Nanobody mutations against acyl-CoA thioester hydrolase

The target, acyl-CoA thioester hydrolase: MGETSDPRGDLTVRTIAMPADTNANGDIFGGWVMSQMDQAGGIAGVDQAQGRVVTVAVDAMTFIRPVRVGDVLCVYTRVESVGRTSMKIQVEAWARRFRTKLREKVTEATFTFVAIDDDGRPRRLPKPEPESSSPEP

The starting nanobody, numbered sequentially rather than by an antibody scheme: QVQLVETGGGLVQPGGSLKLSCAASGSISSIYLMGWYRQAPGKQRELVATMNSFGISYSEDSVKGRFTISRDNAKNTVYLQMNSLKPEDTAVYYCNAQPNIDTDEDYWGQGTQVTVSS

Modelled complex:
């Protein structure tokens, strides 16, 4: 049996680690994993911002286990906090192992995105529409 | 629903060869992952070789260099070419298919007996 804990967040990217993603030693690039996590965070960020976002920081990136060719990388995102123009998104990367079919967490980090306008300037994030029937003033 | 039909098992002398075939049928157009497992009497079922629809394959060390997995994706068929067979390769060989990358659902064949004996 593999990892018994469940991923936190929404499955946002699912992709296969391919031979082209390996370094000279045949190991999957940590940079490739980071790029998949950034794409997933960006997708969640665009949904939250209802528009363009850019990555401005990555915190507490932890490479827990390697990813191998043939593994299915499953990247989960959860919006942790929302500021005026920025948001922090928790990102977890899990691998379904090619050989065993077991699922294991391989990497996690917190990504900070900033919403931007067409000129690349920071833009205010939209407020969630309340469920109540009456809008406030 | 997917059905798997294995063929090609039998009795063979040590050093001989067999080619196993497994055809998948049902209301599907393609299958993501197909592979071969084996189970000897009194032992746990073990992976022998597997191949996804992108051509990525894996074979266990005990069979590497002797067994070759291949696929015909148009026929939803996976093959196992077994060369230089040894008595320890004696087992029931099972085909496994996971049609969809998005789920863990998989299907098993009935198995085909391979016996390597003088």
């Amino acid at each position: 049996m593999g990892e018994t804990s469940d991923p936190r967040g929404d499955l946002t990217v699912r992709t296969i680690a391919m031979p082209a993603d390996t370094n000279a030693n045949g190991d999957i690039f940590g940079g490739w994993v980071m790029s998949q996590m950034d794409q997933a965070g960006g997708i969640a960020g665009v949904d939250q911002a209802q528009g363009r976002v850019v990555t401005v920081a990555v915190d507490a990136m932890t490479f827990i286990r390697p990813v191998r060719v043939g593994d299915v990388l499953c990247v989960y995102t959860r919006v942790e906090s929302v500021g005026r123009t920025s948001m922090k998104i928790q990102v977890e990367a899990w691998a379904r192992r090619f050989r065993t079919k077991l699922r294991e967490k391989v990497t996690e980090a917190t990504f900070t995105f900033v919403a931007i306008d067409d000129d690349g300037r920071p833009r205010r994030l939209p407020k969630p529409e309340p469920e109540s029937s009456s809008p406030e003033p | 629903q997917v059905q798997l039909v294995e063929t090609g098992g039998g009795l063979v002398q040590p050093g001989g060869s067999l080619k196993l075939s497994c055809a998948a049928s049902g209301s599907i157009s393609s299958i993501y992952l197909m592979g071969w497992y084996r189970q000897a009497p009194g032992k746990q079922r073990e992976l022998v070789a597997t191949m996804n629809s992108f051509g990525i394959s894996y074979s266990e060390d005990s069979v590497k260099g002797r067994f070759t997995i291949s696929r015909d994706n148009a026929k939803n068929t996976v093959y196992l070419q077994m060369n230089s067979l040894k008595p320890e390769d004696t087992a029931v060989y099972y085909c496994n298919a996971q049609p969809n990358i998005d789920t863990d659902e998989d299907y098993w064949g009935q198995g085909t007996q391979v016996t390597v004996s003088s």

All structures and outcomes here come from comparing computed predictions, not from measurement.

Before serine in place of the binder's Phe54 (CDR2) and serine in place of Asp106 (CDR3) go on the order sheet, are they predicted to hurt binding?

Result: Yes, predicted binding suffers. An aromatic ring and a negative charge are removed, but neither design has a reliable pose, so contacts cannot explain the loss. The starting nanobody remains the template, the design on which the next variant is built.

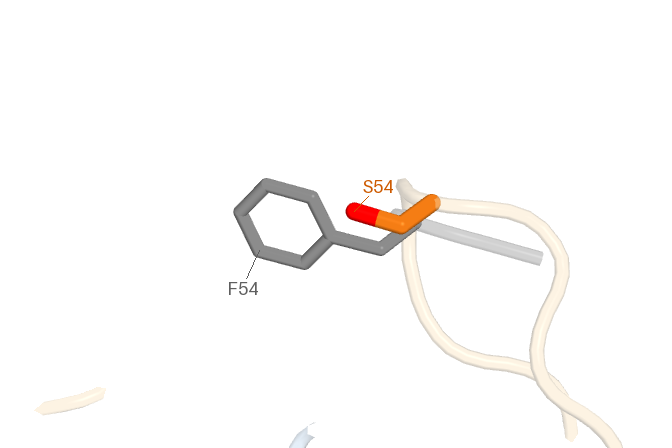
Serine in place of Phe54, with the old binder overlaid on the new pose, the old side chain gray and the new orange; target residues, blue in close-ups, are too distant to appear. Each close-up shows one of several predicted models, with close polar atoms joined by dashes; the text goes by what most predictions agree on, which may be fewer bonds.

Can you say whether alanine in place of Ile56 and aspartate in place of Ser57, both in the binder's CDR2, raise predicted binding?

Result: They don't; they lower it. The binder's placement is still uncertain, leaving the cause unknown, and neither mutation is kept.

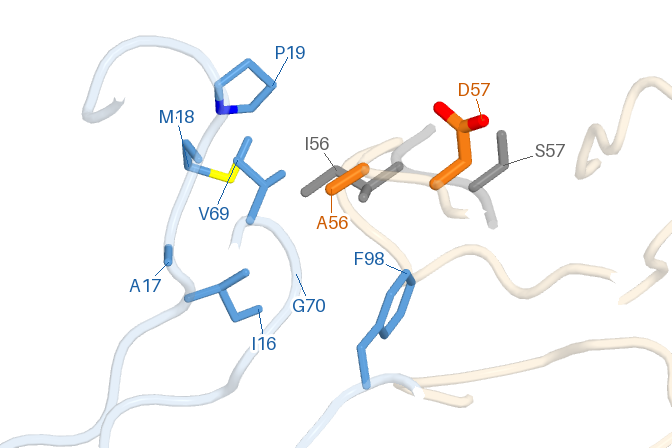
Alanine in place of Ile56 and aspartate in place of Ser57, with target Met18, Pro19, Val69 and Phe98.

Is the binder expected to bind better with valine in place of Thr50 and glutamine in place of Ile56, both in CDR2?

Result: No, worse. One position loses a hydroxyl and the other becomes polar, but there are no trustworthy contacts to interpret. The template stays.

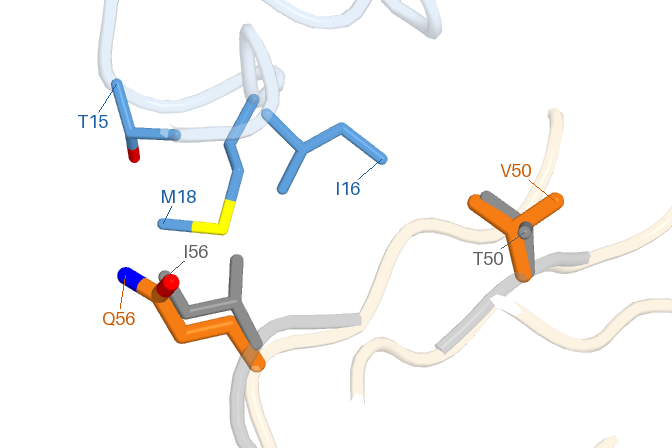
Valine in place of Thr50 and glutamine in place of Ile56, with target Thr15, Ile16 and Met18 and the old binder overlaid on the new pose.

Would ordering the binder with histidine in place of Tyr58 (CDR2) and glutamate in place of Asp106 (CDR3) cost predicted binding?

Result: Yes, it drops. The smaller ring and longer acid leave the pose unresolved, so the reason is unclear. Both are discarded.

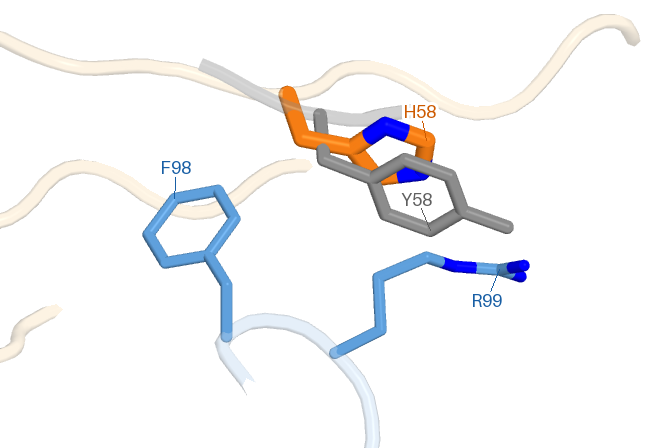
Histidine in place of Tyr58, with target Phe98 and Arg99.

Does glutamine in place of Leu33, in the binder's CDR1, raise predicted binding?

Result: It does. A credible pose emerges, with Gln33 resting against target Phe98 and hydrogen bonding to its backbone. Leucine's side chain cannot form that bond, so the amide may help seat the binder. This variant becomes the template.

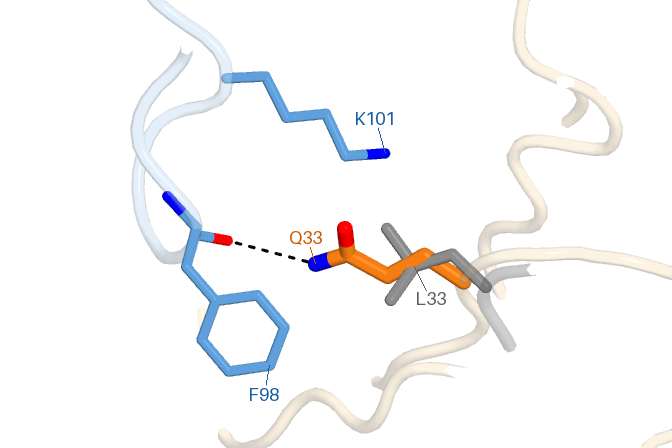
Glutamine in place of Leu33, with target Phe98 and Lys101.

Is modelled binding better with alanine in place of the binder's Ile56 (CDR2) and glutamine in place of Asp104 (CDR3)?

Result: No, far worse. In the template, Ile56 lies against target Met18, Pro19, Val69, Gly70 and Phe98, while Asp104 forms salt bridges with target Arg96 and Arg103. The variant has no dependable pose and is dropped. Lost hydrophobic bulk, lost charge or both could be responsible.

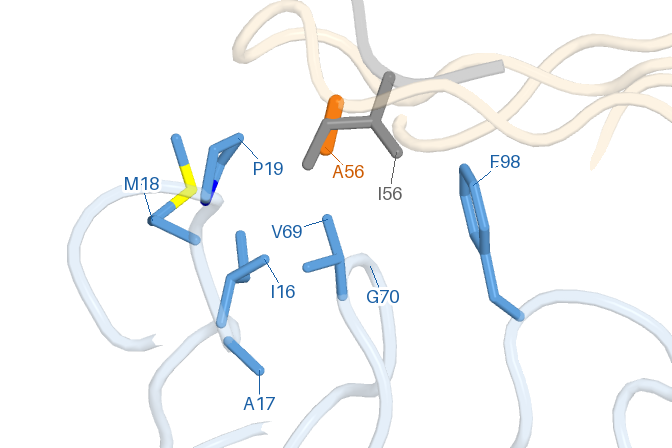
Alanine in place of Ile56, with target Met18, Pro19, Val69, Gly70 and Phe98.

Before phenylalanine in place of both Asn52 and Tyr58 in the binder's CDR2 is ordered, should we expect it to hurt binding?

Result: No, it is predicted to help. Phe52 keeps asparagine's contact with target Phe98 and also reaches Gly70, plausibly covering more surface. Phe58 still meets target Phe98 and Arg99 but loses tyrosine's hydrogen bond to Arg99.

The pose also shifts. Binder Tyr32 gains contact with target Val72 and a hydrogen bond to the Gly70 backbone, and binder Tyr37 bonds to the backbone of target Arg99. Binder Gln33 loses its bond and packing with target Phe98, and binder Ile56 leaves target Met18. Neither mutation can take sole credit, and both enter the template.

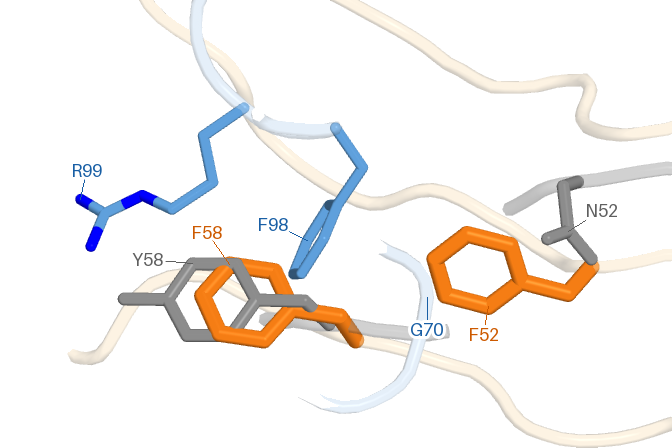
Phenylalanine in place of both Asn52 and Tyr58, with target Gly70, Phe98 and Arg99.

Can you say whether proline in place of the binder's Tyr32 (CDR1) and valine in place of Asp104 (CDR3) raise predicted binding?

Result: They don't; they lower it. Pro32 gives up tyrosine's contacts with target Ile16, Val72 and Gly70. Val104 retains a backbone hydrogen bond to target Arg96 but loses the packing there and the salt bridges to Arg96 and Arg103. Binder Asp106 picks up a bridge to target Arg96 and contact with Lys101, apparently too little to compensate. The template is unchanged.

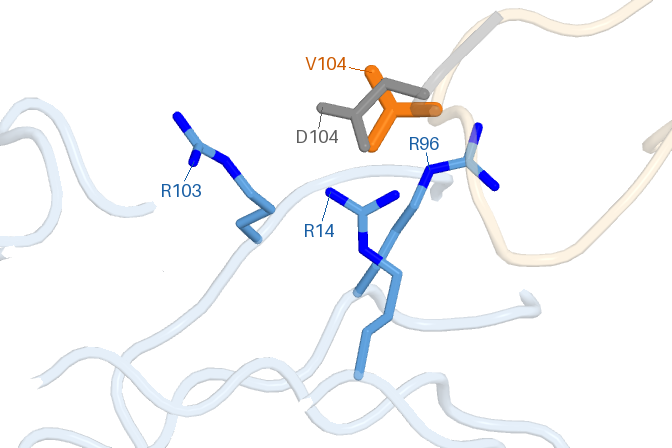
Valine in place of Asp104, with target Arg14, Arg96 and Arg103.

Is the binder predicted to bind better with lysine in place of Gln33 in CDR1?

Result: No, much worse. Gln33 only grazes target Phe98 and Lys101 in the template, yet with lysine the pose becomes unreliable. A positive charge near target Lys101 may be repelled. Glutamine stays.

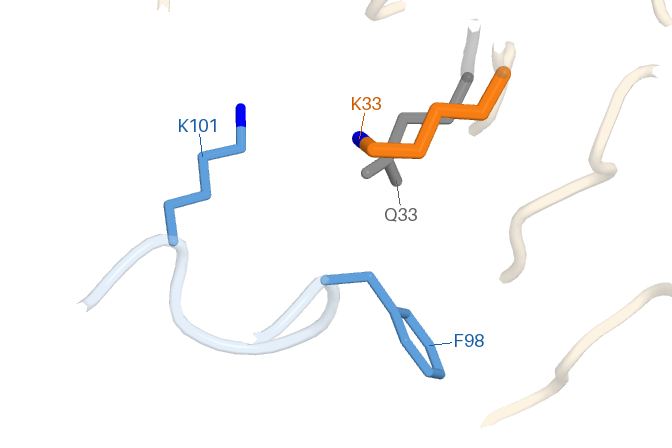
Lysine in place of Gln33, with target Phe98 and Lys101.

If the order sheet lists phenylalanine in place of the binder's Tyr32 (CDR1) and glutamine in place of Ile101 (CDR3), does predicted binding suffer?

Result: Yes, severely. In the template, Ile101 lies along target Arg14, Thr15, Ile16 and Val72, its backbone bonded to Arg14. Glutamine may suit this partly hydrophobic patch poorly, while Phe32 lacks the hydroxyl that probably bonds to target Gly70. The variant has no settled pose to help separate these effects, and neither mutation is kept.

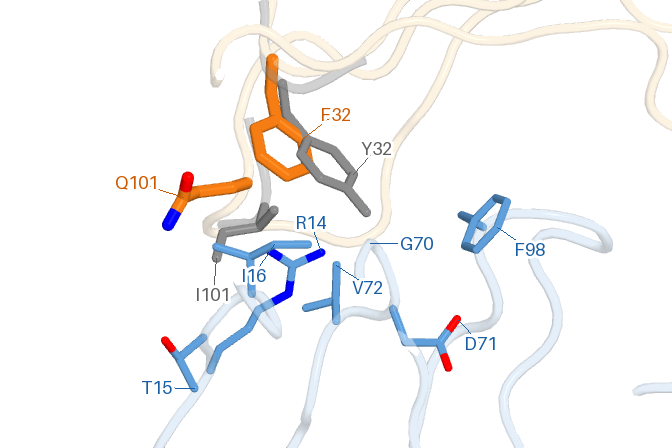
Phenylalanine in place of Tyr32 and glutamine in place of Ile101, with target Arg14, Thr15, Ile16, Gly70 and Val72.

Do asparagine in place of Phe52 and proline in place of Phe58, in the binder's CDR2, raise computed binding?

Result: They don't; they lower it sharply. Both rings that meet target Phe98 disappear, and the pose becomes uncertain. An earlier template docks with Asn52, which casts suspicion on proline's backbone constraints, though proline is not tested alone. The template stands.

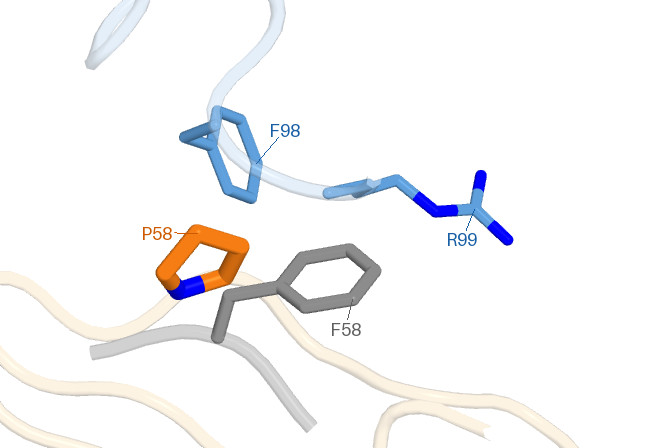
Proline in place of Phe58, overlaid on the earlier pose, with target Phe98 and Arg99.

Should the binder be expected to bind better with valine in place of Phe52 and glutamine in place of Phe54, both in CDR2?

Result: No, far worse. In the template, Phe52 covers target Gly70 and Phe98, and Phe54 covers target Met18, Pro19 and Val69. A smaller side chain and a polar one probably fit these nonpolar surfaces less well. The variant cannot be placed reliably, and both phenylalanines stay.

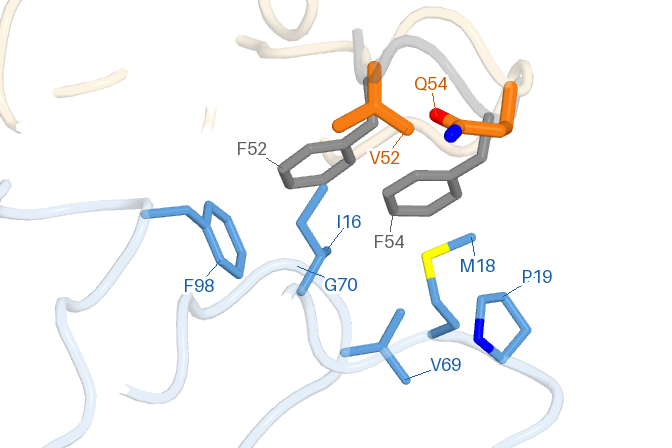
Valine in place of Phe52 and glutamine in place of Phe54, overlaid on the earlier pose, with target Met18, Pro19, Val69, Gly70 and Phe98.

Before tyrosine in place of the binder's Phe58 (CDR2) and threonine in place of Asp106 (CDR3) are ordered, are they predicted to hurt binding?

Result: No, they help. Tyr58 sits against target Phe98 and Arg99 as phenylalanine does. Thr106 exchanges a salt bridge with target Lys101 for packing, and binder Gln33 regains close contact with target Phe98. These contacts do not clearly explain the gain. Both mutations join the template.

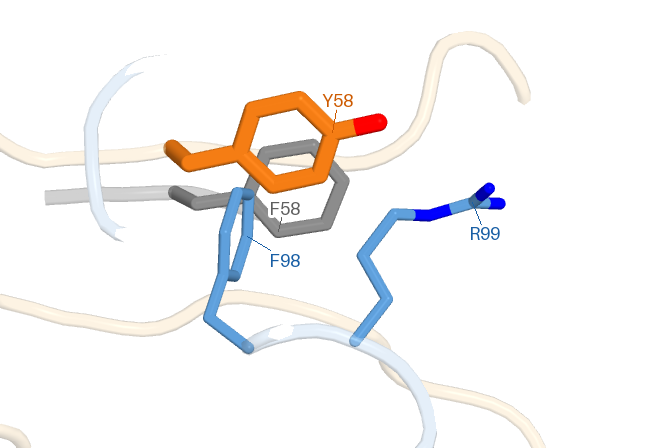
Tyrosine in place of Phe58, with target Phe98 and Arg99.

Can you say whether aspartate in place of Gln98 and glutamate in place of Asp102, in the binder's CDR3, raise predicted binding?

Result: They do. Where Gln98 hydrogen bonds to target Arg96, Asp98 forms salt bridges with both Arg96 and Lys101. Glu102 keeps the backbone bond to target Arg14, while binder Gln33 loses a hydrogen bond to target Lys101. Better charge pairing is a likely explanation, although Asp98 is not isolated. Both carry forward.

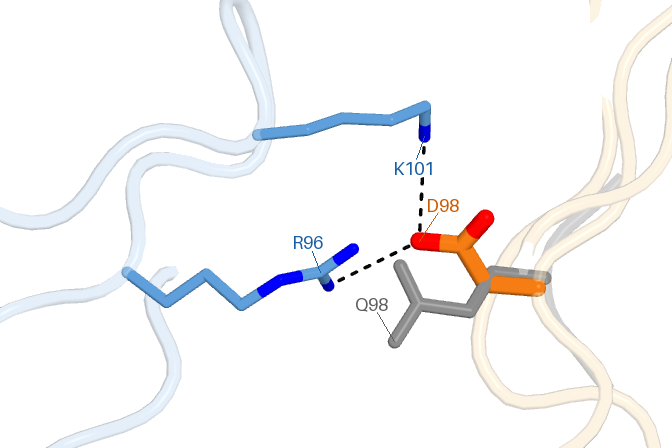
Aspartate in place of Gln98, with target Arg96 and Lys101.

Is modelled binding better with threonine in place of the binder's Ser57 (CDR2) and histidine in place of Ile101 (CDR3)?

Result: Yes, better. Neither residue at position 57 holds a lasting contact with the target. His101 still lies against target Thr15, Ile16 and Val72 but loses isoleucine's packing and backbone bond with Arg14, and binder Asp104 loses packing against target Arg96. The contacts leave the improvement unexplained. This variant becomes the template.

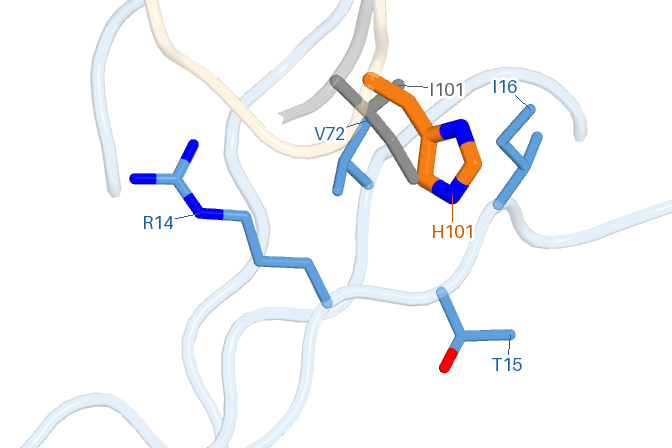
Histidine in place of Ile101, with target Arg14, Thr15, Ile16 and Val72.

Would ordering asparagine in place of the binder's Gln33 (CDR1) and tyrosine in place of Asp104 (CDR3) harm predicted binding?

Result: Yes, greatly. The shorter Asn33 only brushes target Phe98 and Lys101. Tyr104 leans on target Arg96 and Arg103 but forfeits aspartate's salt bridges to them and to Arg14. Elsewhere, binder Tyr37 bonds to target Lys101, binder Glu102 packs against target Arg14, and the backbone bond of binder Thr103 moves from target Arg14 to Arg96. These additions seem not to offset the lost charge pairing and Phe98 packing, and the template stays.

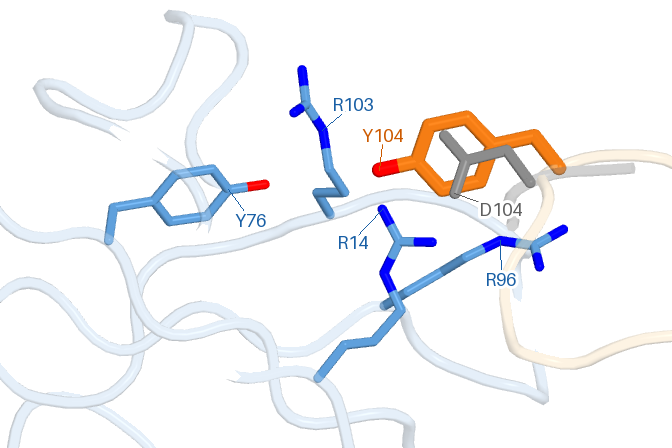
Tyrosine in place of Asp104, with target Arg14, Tyr76, Arg96 and Arg103.

Do valine in place of Asn96 and glutamine in place of Glu102, in the binder's CDR3, raise predicted binding?

Result: They don't; it is essentially flat. Val96 loses asparagine's hydrogen bond to target Lys101, and binder Trp108 loses its packing there. Gln102 keeps its backbone bond to target Arg14 and adds a bond to that residue's backbone, while binder Asp104 regains packing against target Arg96. Gains and losses may cancel, and the template is retained.

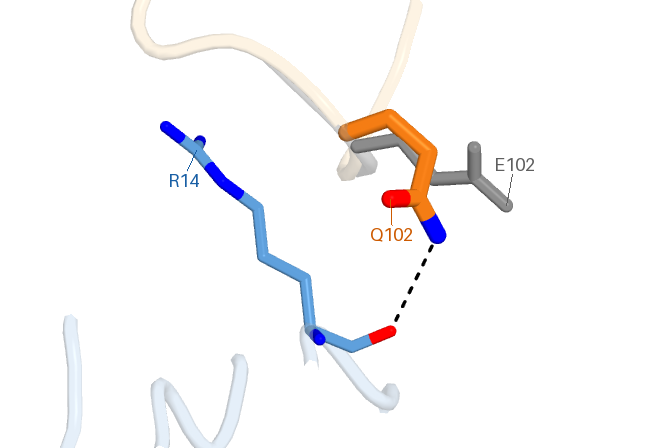
Glutamine in place of Glu102, with target Arg14.

The best design overall is this template: QVQLVETGGGLVQPGGSLKLSCAASGSISSIYQMGWYRQAPGKQRELVATMFSFGITYSEDSVKGRFTISRDNAKNTVYLQMNSLKPEDTAVYYCNADPNHETDETYWGQGTQVTVSS

It carries Gln33, Phe52, Thr57, Asp98, His101, Glu102 and Thr106, with position 58 back to tyrosine. It has a confidently modelled interface and is predicted to bind far better than the starting nanobody.

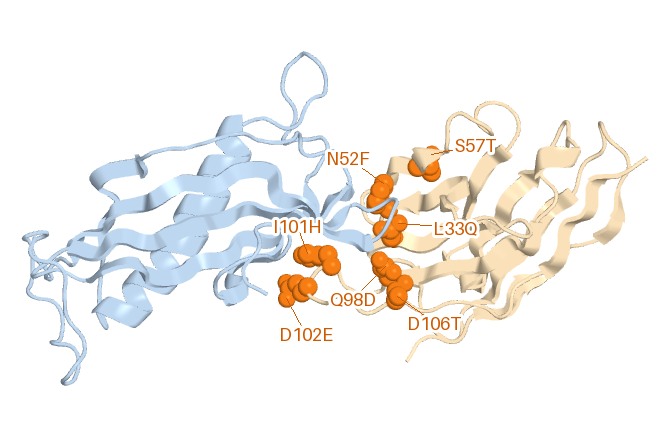
The whole final complex, with the target pale blue, the binder pale orange and side chains that differ from the start as orange spheres.

Against this target, the predictions favor acidic side chains facing its basic residues. Binder Asp104 pairs with target Arg14, Arg96 and Arg103, binder Asp98 with target Arg96 and Lys101, and the unmutated framework Glu60 with target Arg99. Acid is not needed everywhere: binder position 106 accepts threonine, and position 102 bonds through its backbone whether charged or not.

They also favor rings over the nonpolar patches. Binder Phe52 and Tyr58 meet target Phe98, binder Phe54 and the aliphatic Ile56 cover the area around target Pro19, and binder Tyr32 and His101 lie on target Ile16 and Val72. Glutamine is the preferred residue among those tried at binder position 33, and its benefit is the only one shown by a single mutation.

The predictions argue against lysine at binder position 33. With less certainty, because the mutations come in pairs, they also argue against neutralizing Asp104, placing proline at 32 or 58, and putting small or polar side chains at 52, 54 or 56.